# Nanobody replacements against a Pseudonocardiaceae tail assembly chaperone

Target, a tail assembly chaperone or possibly one domain of it: MADTIYLKGEGGTVWPHDLPLHEAIEDRLVKGQLVRVAEDGSPFVDEPAEKPLTNKERLQADATALGLDTGGTVAELTERINAKVAELRKQAGELNIDTDELSPAALLAAIDEKLGE

Starting nanobody (VHH): QVQLVESGGGLVQAGDSLTLSCAASGRTDSIYAMGWFRQHPGKEREFVASIYFIIDKMYYADSVKGRFTISRDDVKNMVYLQMNSLKPEDTAVYYCAANVRLRPLRRPEEADYWGQGTQVTVSS

Modelled complex:
């Protein structure tokens, strides 16, 4: 399978296009007559095309953001992260920080900012 | 109860480096911060450096910023103070301190436990 992107024209039709793009197609992109979309026509996320993180990789990213060891099983990582987040929420409660919907990294940053005042 | 034991003090010349170590034992899982204070002859203990474990944040007194570095080893329950570019005014008894309260350790009254102290003498 060749590398393929999806473009939507002004009429709303989504077509696959193999890379590298033909010159005429590139020209229409520059002019705004075509827009890159996902295969289903939804907006394209202009991030590196990458596989979704596995559950373990997401936990390792969270552990890294919290300054925690990233080794061990999914269960060990989960317990480590949950224990740390519980400690952070306890600290945030004493500082009157609203922690609803904060990521672990955002929670850390909010606490650090508050303690620095 | 927590016990703290300092080591690494001694006599050095101005410009030298020293590393102080503090070993924590006992109920170390209740410690939220560890750090170092020092006491000059005839004076009260003053803050040197500490780590607040909850956010992994280091704090330094202005007089030691850029010269001293605090670090920790969670597995060994050790905290280290690397002291570089030592000056005669750094001469003091250095105390390890810890707290078991959910707050940073930056003042003597915030410490719940103290070590016995280790002498650092920096000659001219």
């Amino acid at each position: 399978m060749a590398d393929t992107i999806y473009l939507k024209g002004e009429g709303g039709t989504v077509w696959p296009h193999d890379l590298p793009l033909h010159e005429a197609i590139e020209d229409r992109l520059v002019k705004g007559q075509l827009v890159r979309v996902a295969e289903d026509g939804s907006p394209f996320v202009d991030e590196p095309a990458e596989k979704p993180l596995t559950n373990k990789e997401r936990l390792q990213a969270d552990a890294t953001a919290l300054g925690l060891d990233t080794g061990g099983t999914v269960a060990e990582l989960t317990e480590r992260i949950n224990a740390k987040v519980a400690e952070l929420r306890k600290q945030a409660g004493e500082l009157n920080i609203d922690t609803d919907e904060l990521s672990p990294a955002a929670l850390l940053a909010a606490i650090d900012e508050k303690l620095g005042e | 109860q927590v016990q703290l034991v300092e080591s690494g003090g001694g006599l050095v010349q101005a410009g030298d480096s020293l590393t102080l170590s503090c070993a924590a034992s006992g109920r170390t899982d209740s410690i939220y911060a560890m750090g170092w204070f020092r006491q000059h002859p005839g004076k009260e203990r003053e803050f040197v450096a500490s780590i607040y474990f909850i956010i992994d944040k280091m704090y330094y007194a202005d007089s030691v910023k850029g010269r001293f570095t605090i670090s920790r080893d969670d597995v060994k329950n050790m905290v280290y103070l690397q002291m570089n570019s030592l000056k005669p005014e750094d001469t003091a008894v250095y105390y390890c301190a810890a707290n078991v309260r959910l707050r940073p350790l930056r003042r003597p009254e915030e410490a719940d436990y103290w070590g016995q102290g280790t002498q650092v003498t920096v000659s001219s």

The site lay near the target's C-terminus, comprising the helical residues K84, E87, L88, Q91, E94, L95, L108, I111, D112, K114, L115 and G116, plus the loop residue E117. Numbering runs sequentially along each chain and follows no antibody convention.

All structures and binding effects described here were computed, not measured. Each mutant was built on the running best and compared with it, beginning with the starting nanobody. Replacements always refer to the binder.

## F53D/I54T/I55H

This mutant exchanged three neighbouring hydrophobic residues in CDR2 for polar ones. None had known contacts, because the starting nanobody could not be placed reliably on the target. Once the mutant was considered, binding was expected to decrease. Its placement was also uncertain, so the loss of hydrophobic surface was only a possible cause.

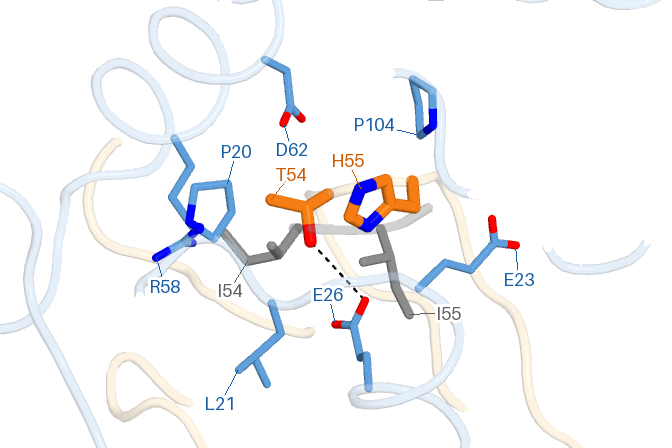
I54T and I55H near target P20, L21, E23 and E26, with the old binder laid onto the new pose; old side chains are gray, new ones orange and target residues blue. Dashes in these pictures mark polar contacts in a single prediction; some don't hold up in repeat predictions, and the text doesn't count them.

## A111I

The binder's A111, a small CDR3 residue with no established partner, became a bulkier isoleucine. With A111I, the predicted hold on the target loosened. There was still no dependable pose to explain why, and the starting sequence remained the running best.

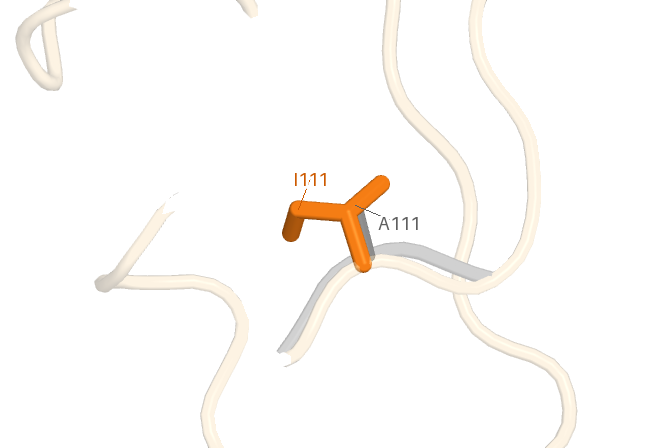
A111I, with the old binder laid onto the new pose and no target residue near enough to draw.

## I54L

This replacement moved the side-chain branch at CDR2 position 54, whose contacts were unknown, one carbon away from the backbone. Should the binder carry I54L, its affinity was predicted to rise, and the mutant became the running best.

A credible pose emerged. L54 lay against target E87, L88 and Q91, while its backbone hydrogen-bonded to target K84. Leucine's shape probably fitted better against L88 and the aliphatic stems of the polar residues around it.

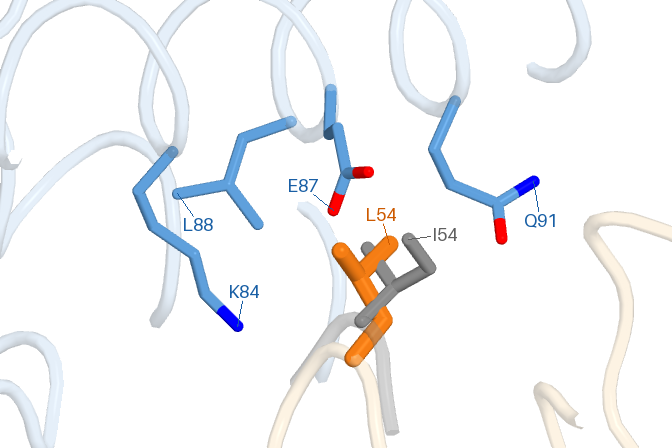
I54L beside target K84, E87, L88 and Q91.

## Y59H

Y59 in CDR2 only grazed target L115, and histidine offered a smaller, more polar ring. For the Y59H mutant, binding was expected to decrease sharply relative to the running best. The pose became uncertain, a larger effect than tyrosine's light contact could explain.

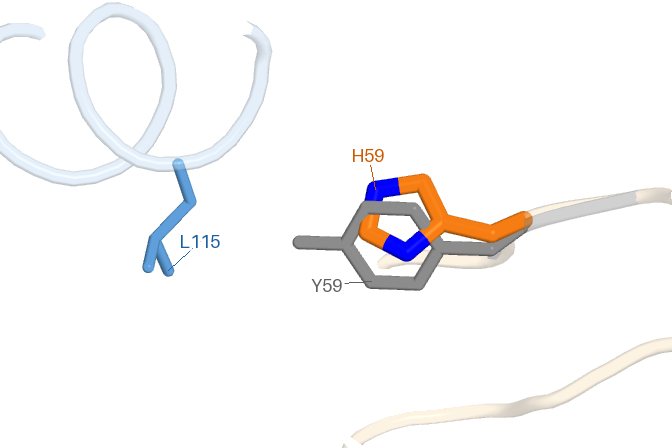
Y59H near target L115, with the mutant laid onto the earlier pose.

## L54F/K57R/P104G

In CDR2, L54 lay along the target's K84–Q91 stretch and K57 formed a salt bridge with target D112. The binder's P104, in CDR3, rested against target L115. With L54F/K57R/P104G, the modelled hold loosened greatly, and no reliable pose remained. Arginine preserved the charge, while glycine removed a nonpolar ring and may have made CDR3 too flexible, but the three effects could not be separated.

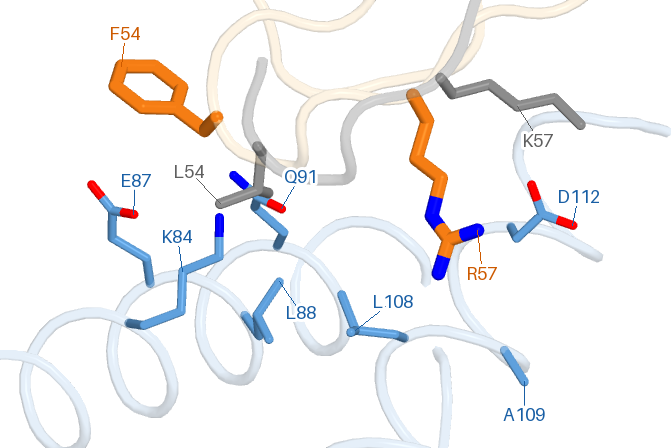
L54F and K57R with target K84, E87, L88, Q91, L108 and D112.

## Y52H/L54F/Y59R

All three replacements fell in CDR2. Y52 hydrogen-bonded to target Q91 and touched L115, L54 sat against target L88 and its neighbours, and Y59 brushed L115. Were the binder to carry Y52H/L54F/Y59R, its predicted affinity would fall steeply. The complex could no longer be modelled with confidence. Trading both tyrosines for more polar residues may have left the target's L115 poorly covered.

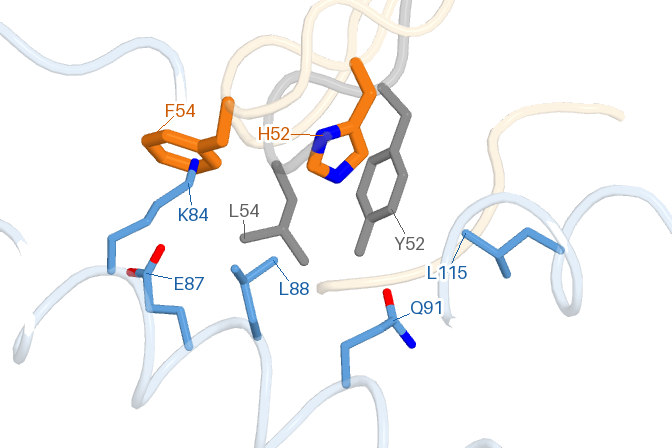
Y52H and L54F near target K84, E87, L88, Q91 and L115, with the mutant laid onto the earlier pose.

## P104Q

The binder's P104, which leaned on target L115, became a flexible, polar glutamine. Once P104Q was introduced, binding was expected to decrease, and the I54L design stayed the running best. The mutant lacked a trustworthy pose. Proline probably supplied both a nonpolar contact and a backbone restraint that glutamine could not.

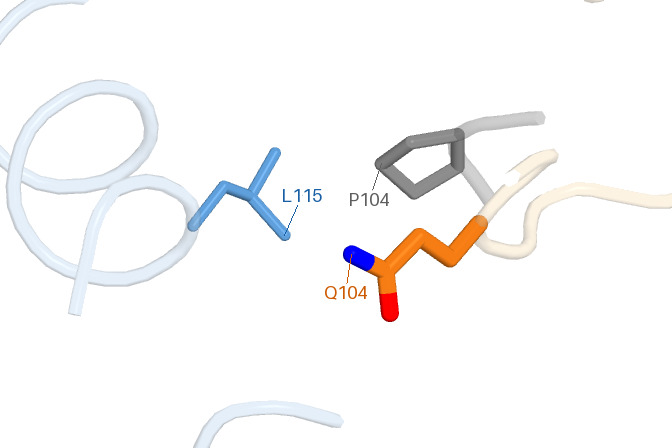
P104Q near target L115, with the mutant laid onto the earlier pose.

## L54F/Y59H/E110Y

L54 contacted target K84, E87, L88 and Q91, Y59 skimmed target L115, and E110 in CDR3 had no consistent partner. With L54F/Y59H/E110Y, the predicted hold tightened greatly, and all three replacements were carried forward.

The pose shifted. F54 kept the backbone hydrogen bond and the contacts of leucine, and now also lay against K84. H59 hydrogen-bonded to target D112 and met L115 and G116, while Y110 had no steady contact. In CDR3, L102 gained target L95 and L115, and R106 formed a hydrogen bond to the backbone of target G116. In exchange, Y52 lost Q91 and K57 lost its salt bridge to D112.

Wider hydrophobic coverage plausibly outweighed those losses, but no single replacement could be credited. Y59H had been strongly unfavorable alone, and L54F had appeared in two poor combinations, so their value apparently depended on the surrounding sequence.

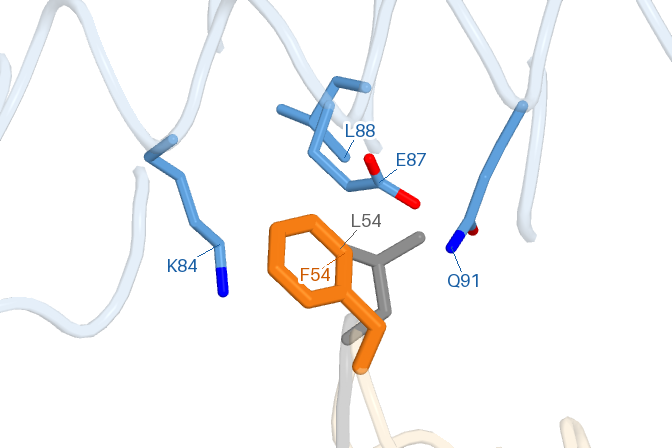
L54F beside target K84, E87, L88 and Q91.

## Y52K/F54M/L102V

Y52 now rested on target L115, F54 covered the target's K84–Q91 stretch, and L102 touched target Q91, L95 and L115. Should the binder carry Y52K/F54M/L102V, its affinity was predicted to fall markedly. No dependable placement was found. Removing two aromatic rings, shortening the leucine and putting a charge beside L115 could each have disrupted the hydrophobic contact.

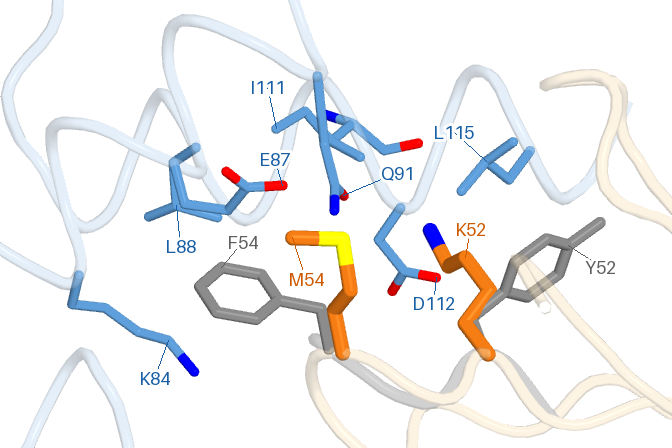
Y52K and F54M near target K84, E87, L88, Q91, I111, D112 and L115, with the mutant laid onto the earlier pose.

## Y52T

Here the tyrosine lying against target L115 was replaced on its own, by threonine. For this mutant, binding was expected to decrease substantially relative to the running best, and the pose lost its definition. A short, β-branched side chain probably could not fill the space that the ring had occupied beside L115.

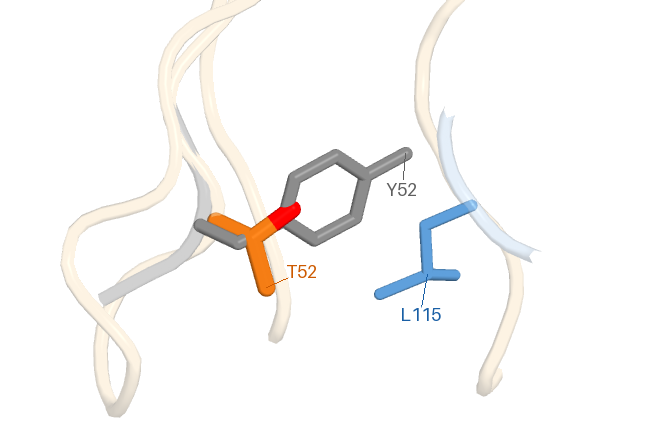
Y52T near target L115, with the mutant laid onto the earlier pose.

## P104Q in the F54/H59/Y110 background

In the shifted pose, the binder's P104 still touched target L115, and it was again replaced by glutamine. With P104Q, the computed hold loosened severely, leaving no reliable pose. The same direction in two backgrounds supported the inference that proline's rigidity, its nonpolar ring or both mattered here.

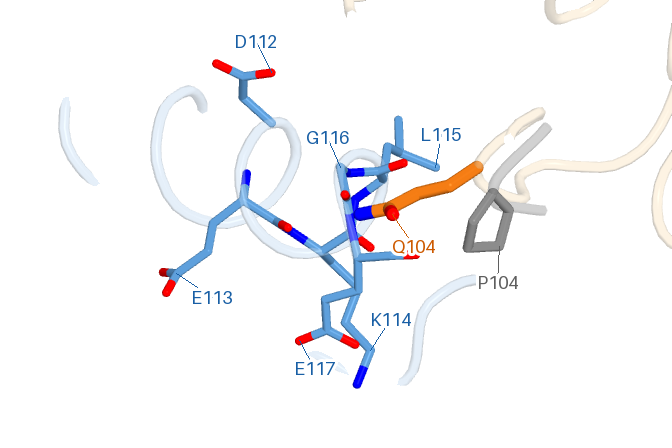
P104Q near target D112 through E117, with the mutant laid onto the earlier pose.

## Y32F/Y52W/L102P

Y32 in CDR1 hydrogen-bonded to target E94, Y52 contacted target L115, and L102 spanned target Q91, L95 and L115. Were the binder to carry Y32F/Y52W/L102P, its predicted affinity would drop sharply. The mutant could not be positioned with confidence. Tryptophan may have crowded the interface, or proline may have bent CDR3 away from it; the part played by the lost Y32 hydroxyl was not isolated.

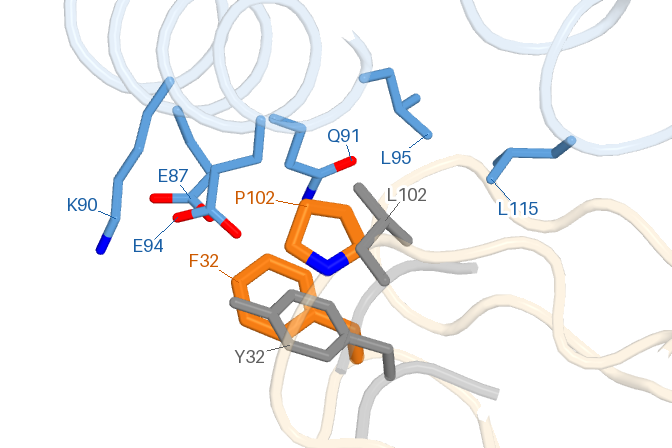
Y32F and L102P with target E87, K90, Q91, E94, L95 and L115.

## I55Y/R103V/R106Q

I55 in CDR2 nestled against target L108, I111 and D112. In CDR3, R103 lightly touched target L115, and R106 hydrogen-bonded to the G116 backbone. Once I55Y/R103V/R106Q was considered, binding was expected to decrease greatly, and the pose became unreliable. Tyrosine may have been too large for the isoleucine's niche. Losing two positive charges beside an acidic target was another possible cause.

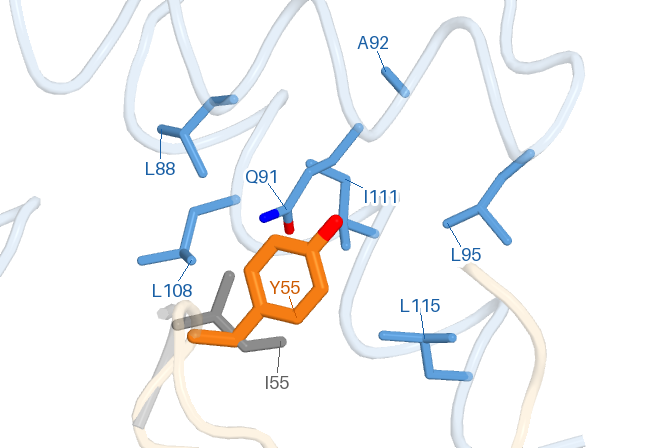
I55Y near target L88, Q91, L95, L108, I111 and L115, with the mutant laid onto the earlier pose.

## Y32H

Y32, the CDR1 hydrogen-bond partner of target E94, became a shorter histidine. With Y32H, the predicted hold tightened, and this mutant became the running best. H32 lost the bond to E94 and only brushed target Q91, so the contacts did not explain the gain. The hydrogen bond was evidently dispensable in the model.

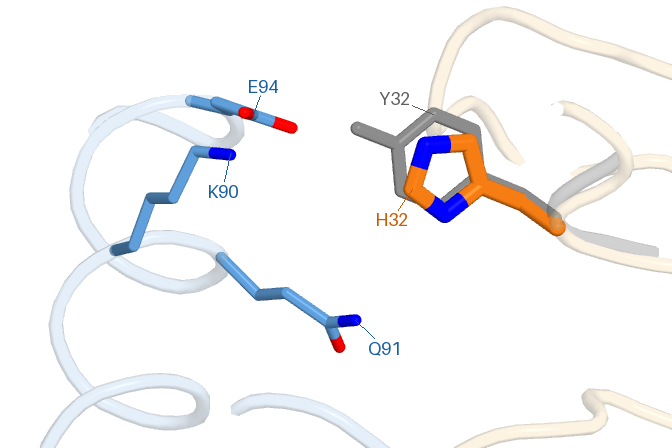
Y32H with target K90, Q91 and E94.

## L105F

L105 in CDR3 made only glancing contact with target L115, and phenylalanine enlarged it. Should the binder carry L105F, its affinity was predicted to fall. F105 touched L115 just as lightly, so the extra bulk added no interface. The contacts gave no clear reason for the decline.

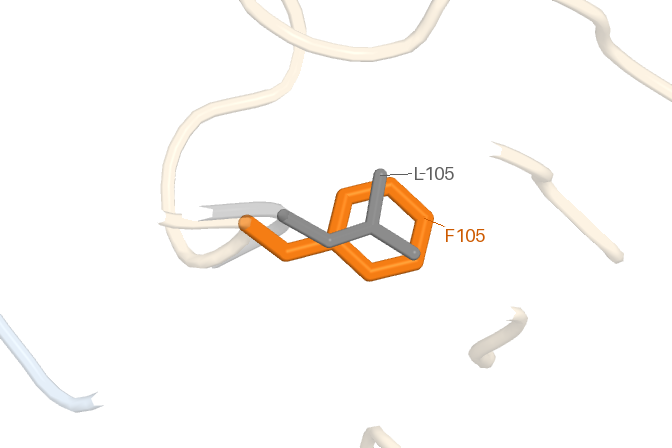
L105F, with no target residue near enough to draw.

## F54I/K57R/H59Y

This mutant restored the starting residues at CDR2 positions 54 and 59 and added arginine at 57. F54 had covered the target's K84–Q91 stretch, K57 had lain against target L108 and D112, and H59 had hydrogen-bonded to D112 while touching L115 and G116.

With these replacements, binding was expected to decrease steeply relative to the running best. No credible pose survived. The result was consistent with F54 and H59 supporting the shifted pose, although K57R could also have contributed.

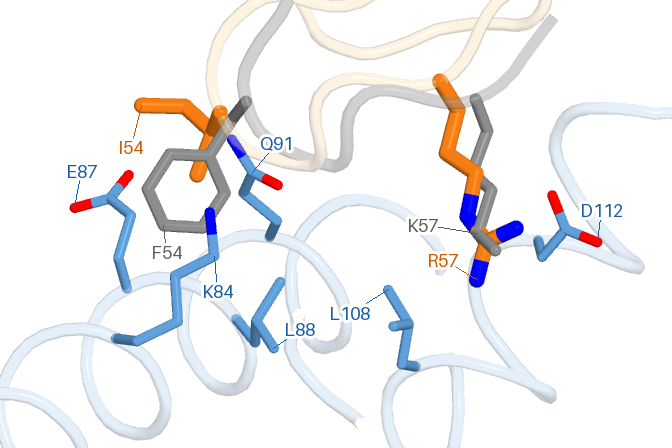
F54I and K57R with target K84, E87, L88, Q91, L108 and D112.

## L102F

L102, set against target Q91, L95 and L115, became a larger aromatic residue. With L102F, the modelled hold loosened. F102 kept those partners and reached target I111, but F54 lost Q91, and I55 lost I111 and D112. The ring seemed to win its new contact by displacing CDR2, so leucine was retained.

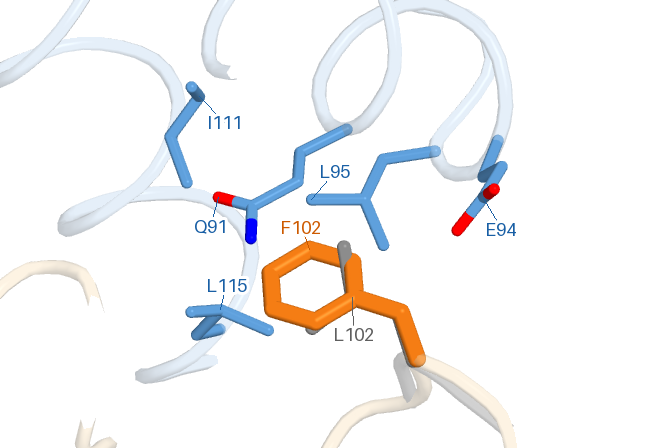
L102F with target Q91, E94, L95, I111 and L115.

## R106Y

R106, which hydrogen-bonded to the backbone of target G116, became tyrosine. Were the binder to carry R106Y, its predicted affinity would fall considerably. The pose was no longer dependable. Arginine's long, charged side chain probably suited the exposed carbonyls at the end of the target helix, and the nearby acidic E117, better than a neutral ring did.

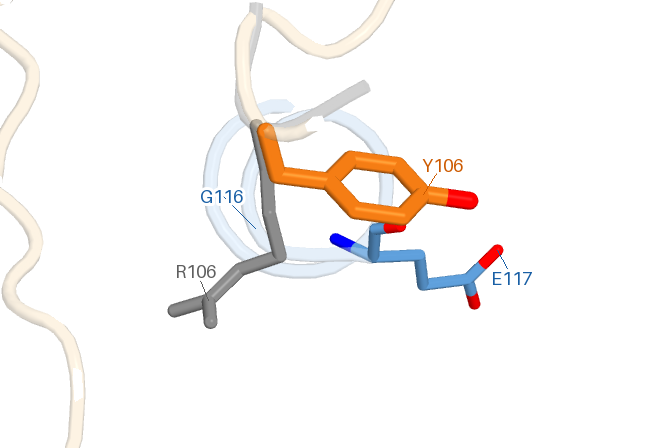
R106Y near target G116 and E117, with the mutant laid onto the earlier pose.

## Y32H/I54F/Y59H/E110Y

The best design overall carried these four replacements relative to the start. It had a confidently modelled interface and was predicted to bind far better than the starting nanobody.

Final sequence: QVQLVESGGGLVQAGDSLTLSCAASGRTDSIHAMGWFRQHPGKEREFVASIYFFIDKMHYADSVKGRFTISRDDVKNMVYLQMNSLKPEDTAVYYCAANVRLRPLRRPEYADYWGQGTQVTVSS

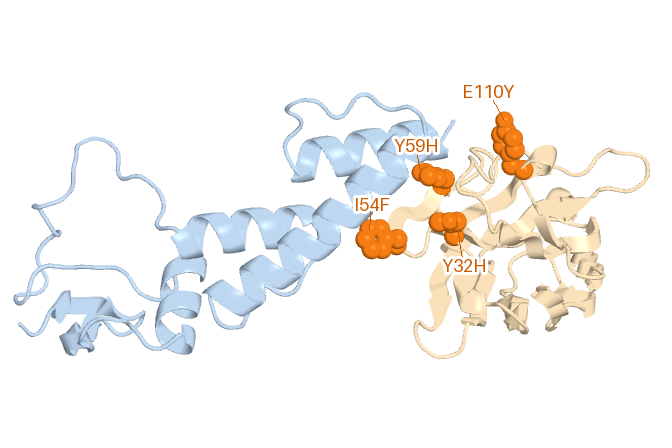
The final complex, with the target pale blue, the binder pale orange and side chains that differ from the start shown as orange spheres.

## What this target wants from a binder

The predictions favored a binder that covered the target's helical hydrophobic patch with CDR2 and CDR3 and made polar contacts at its rim. Target L115 was the hub, touched by the binder's Y52, H59, L102 and P104. The favored side chains were tyrosine at 52, which in the final model also hydrogen-bonded to the L115 backbone, a rigid proline at 104, and a medium-sized leucine at 102 that reached target L95 without crowding CDR2.

Position 54 favored a hydrophobic residue without β-branching against target L88, either leucine or, alongside H59 and Y110, phenylalanine. I55 and K57 covered the area around target L108 and D112, though neither was varied alone. At the rim, the models favored H59 bonded to target D112, but only in combination, and arginine at 106 bonded to the G116 backbone. Histidine was preferred to tyrosine at 32, while any contribution from Y110 remained unresolved.

The predictions argued against threonine at 52, glutamine at 104, phenylalanine at 102 or 105, and tyrosine at 106. They also cautioned against judging a replacement by one contact or in one background: a design could lose a hydrogen bond and improve, and a replacement that was unfavorable alone could belong to the best combination.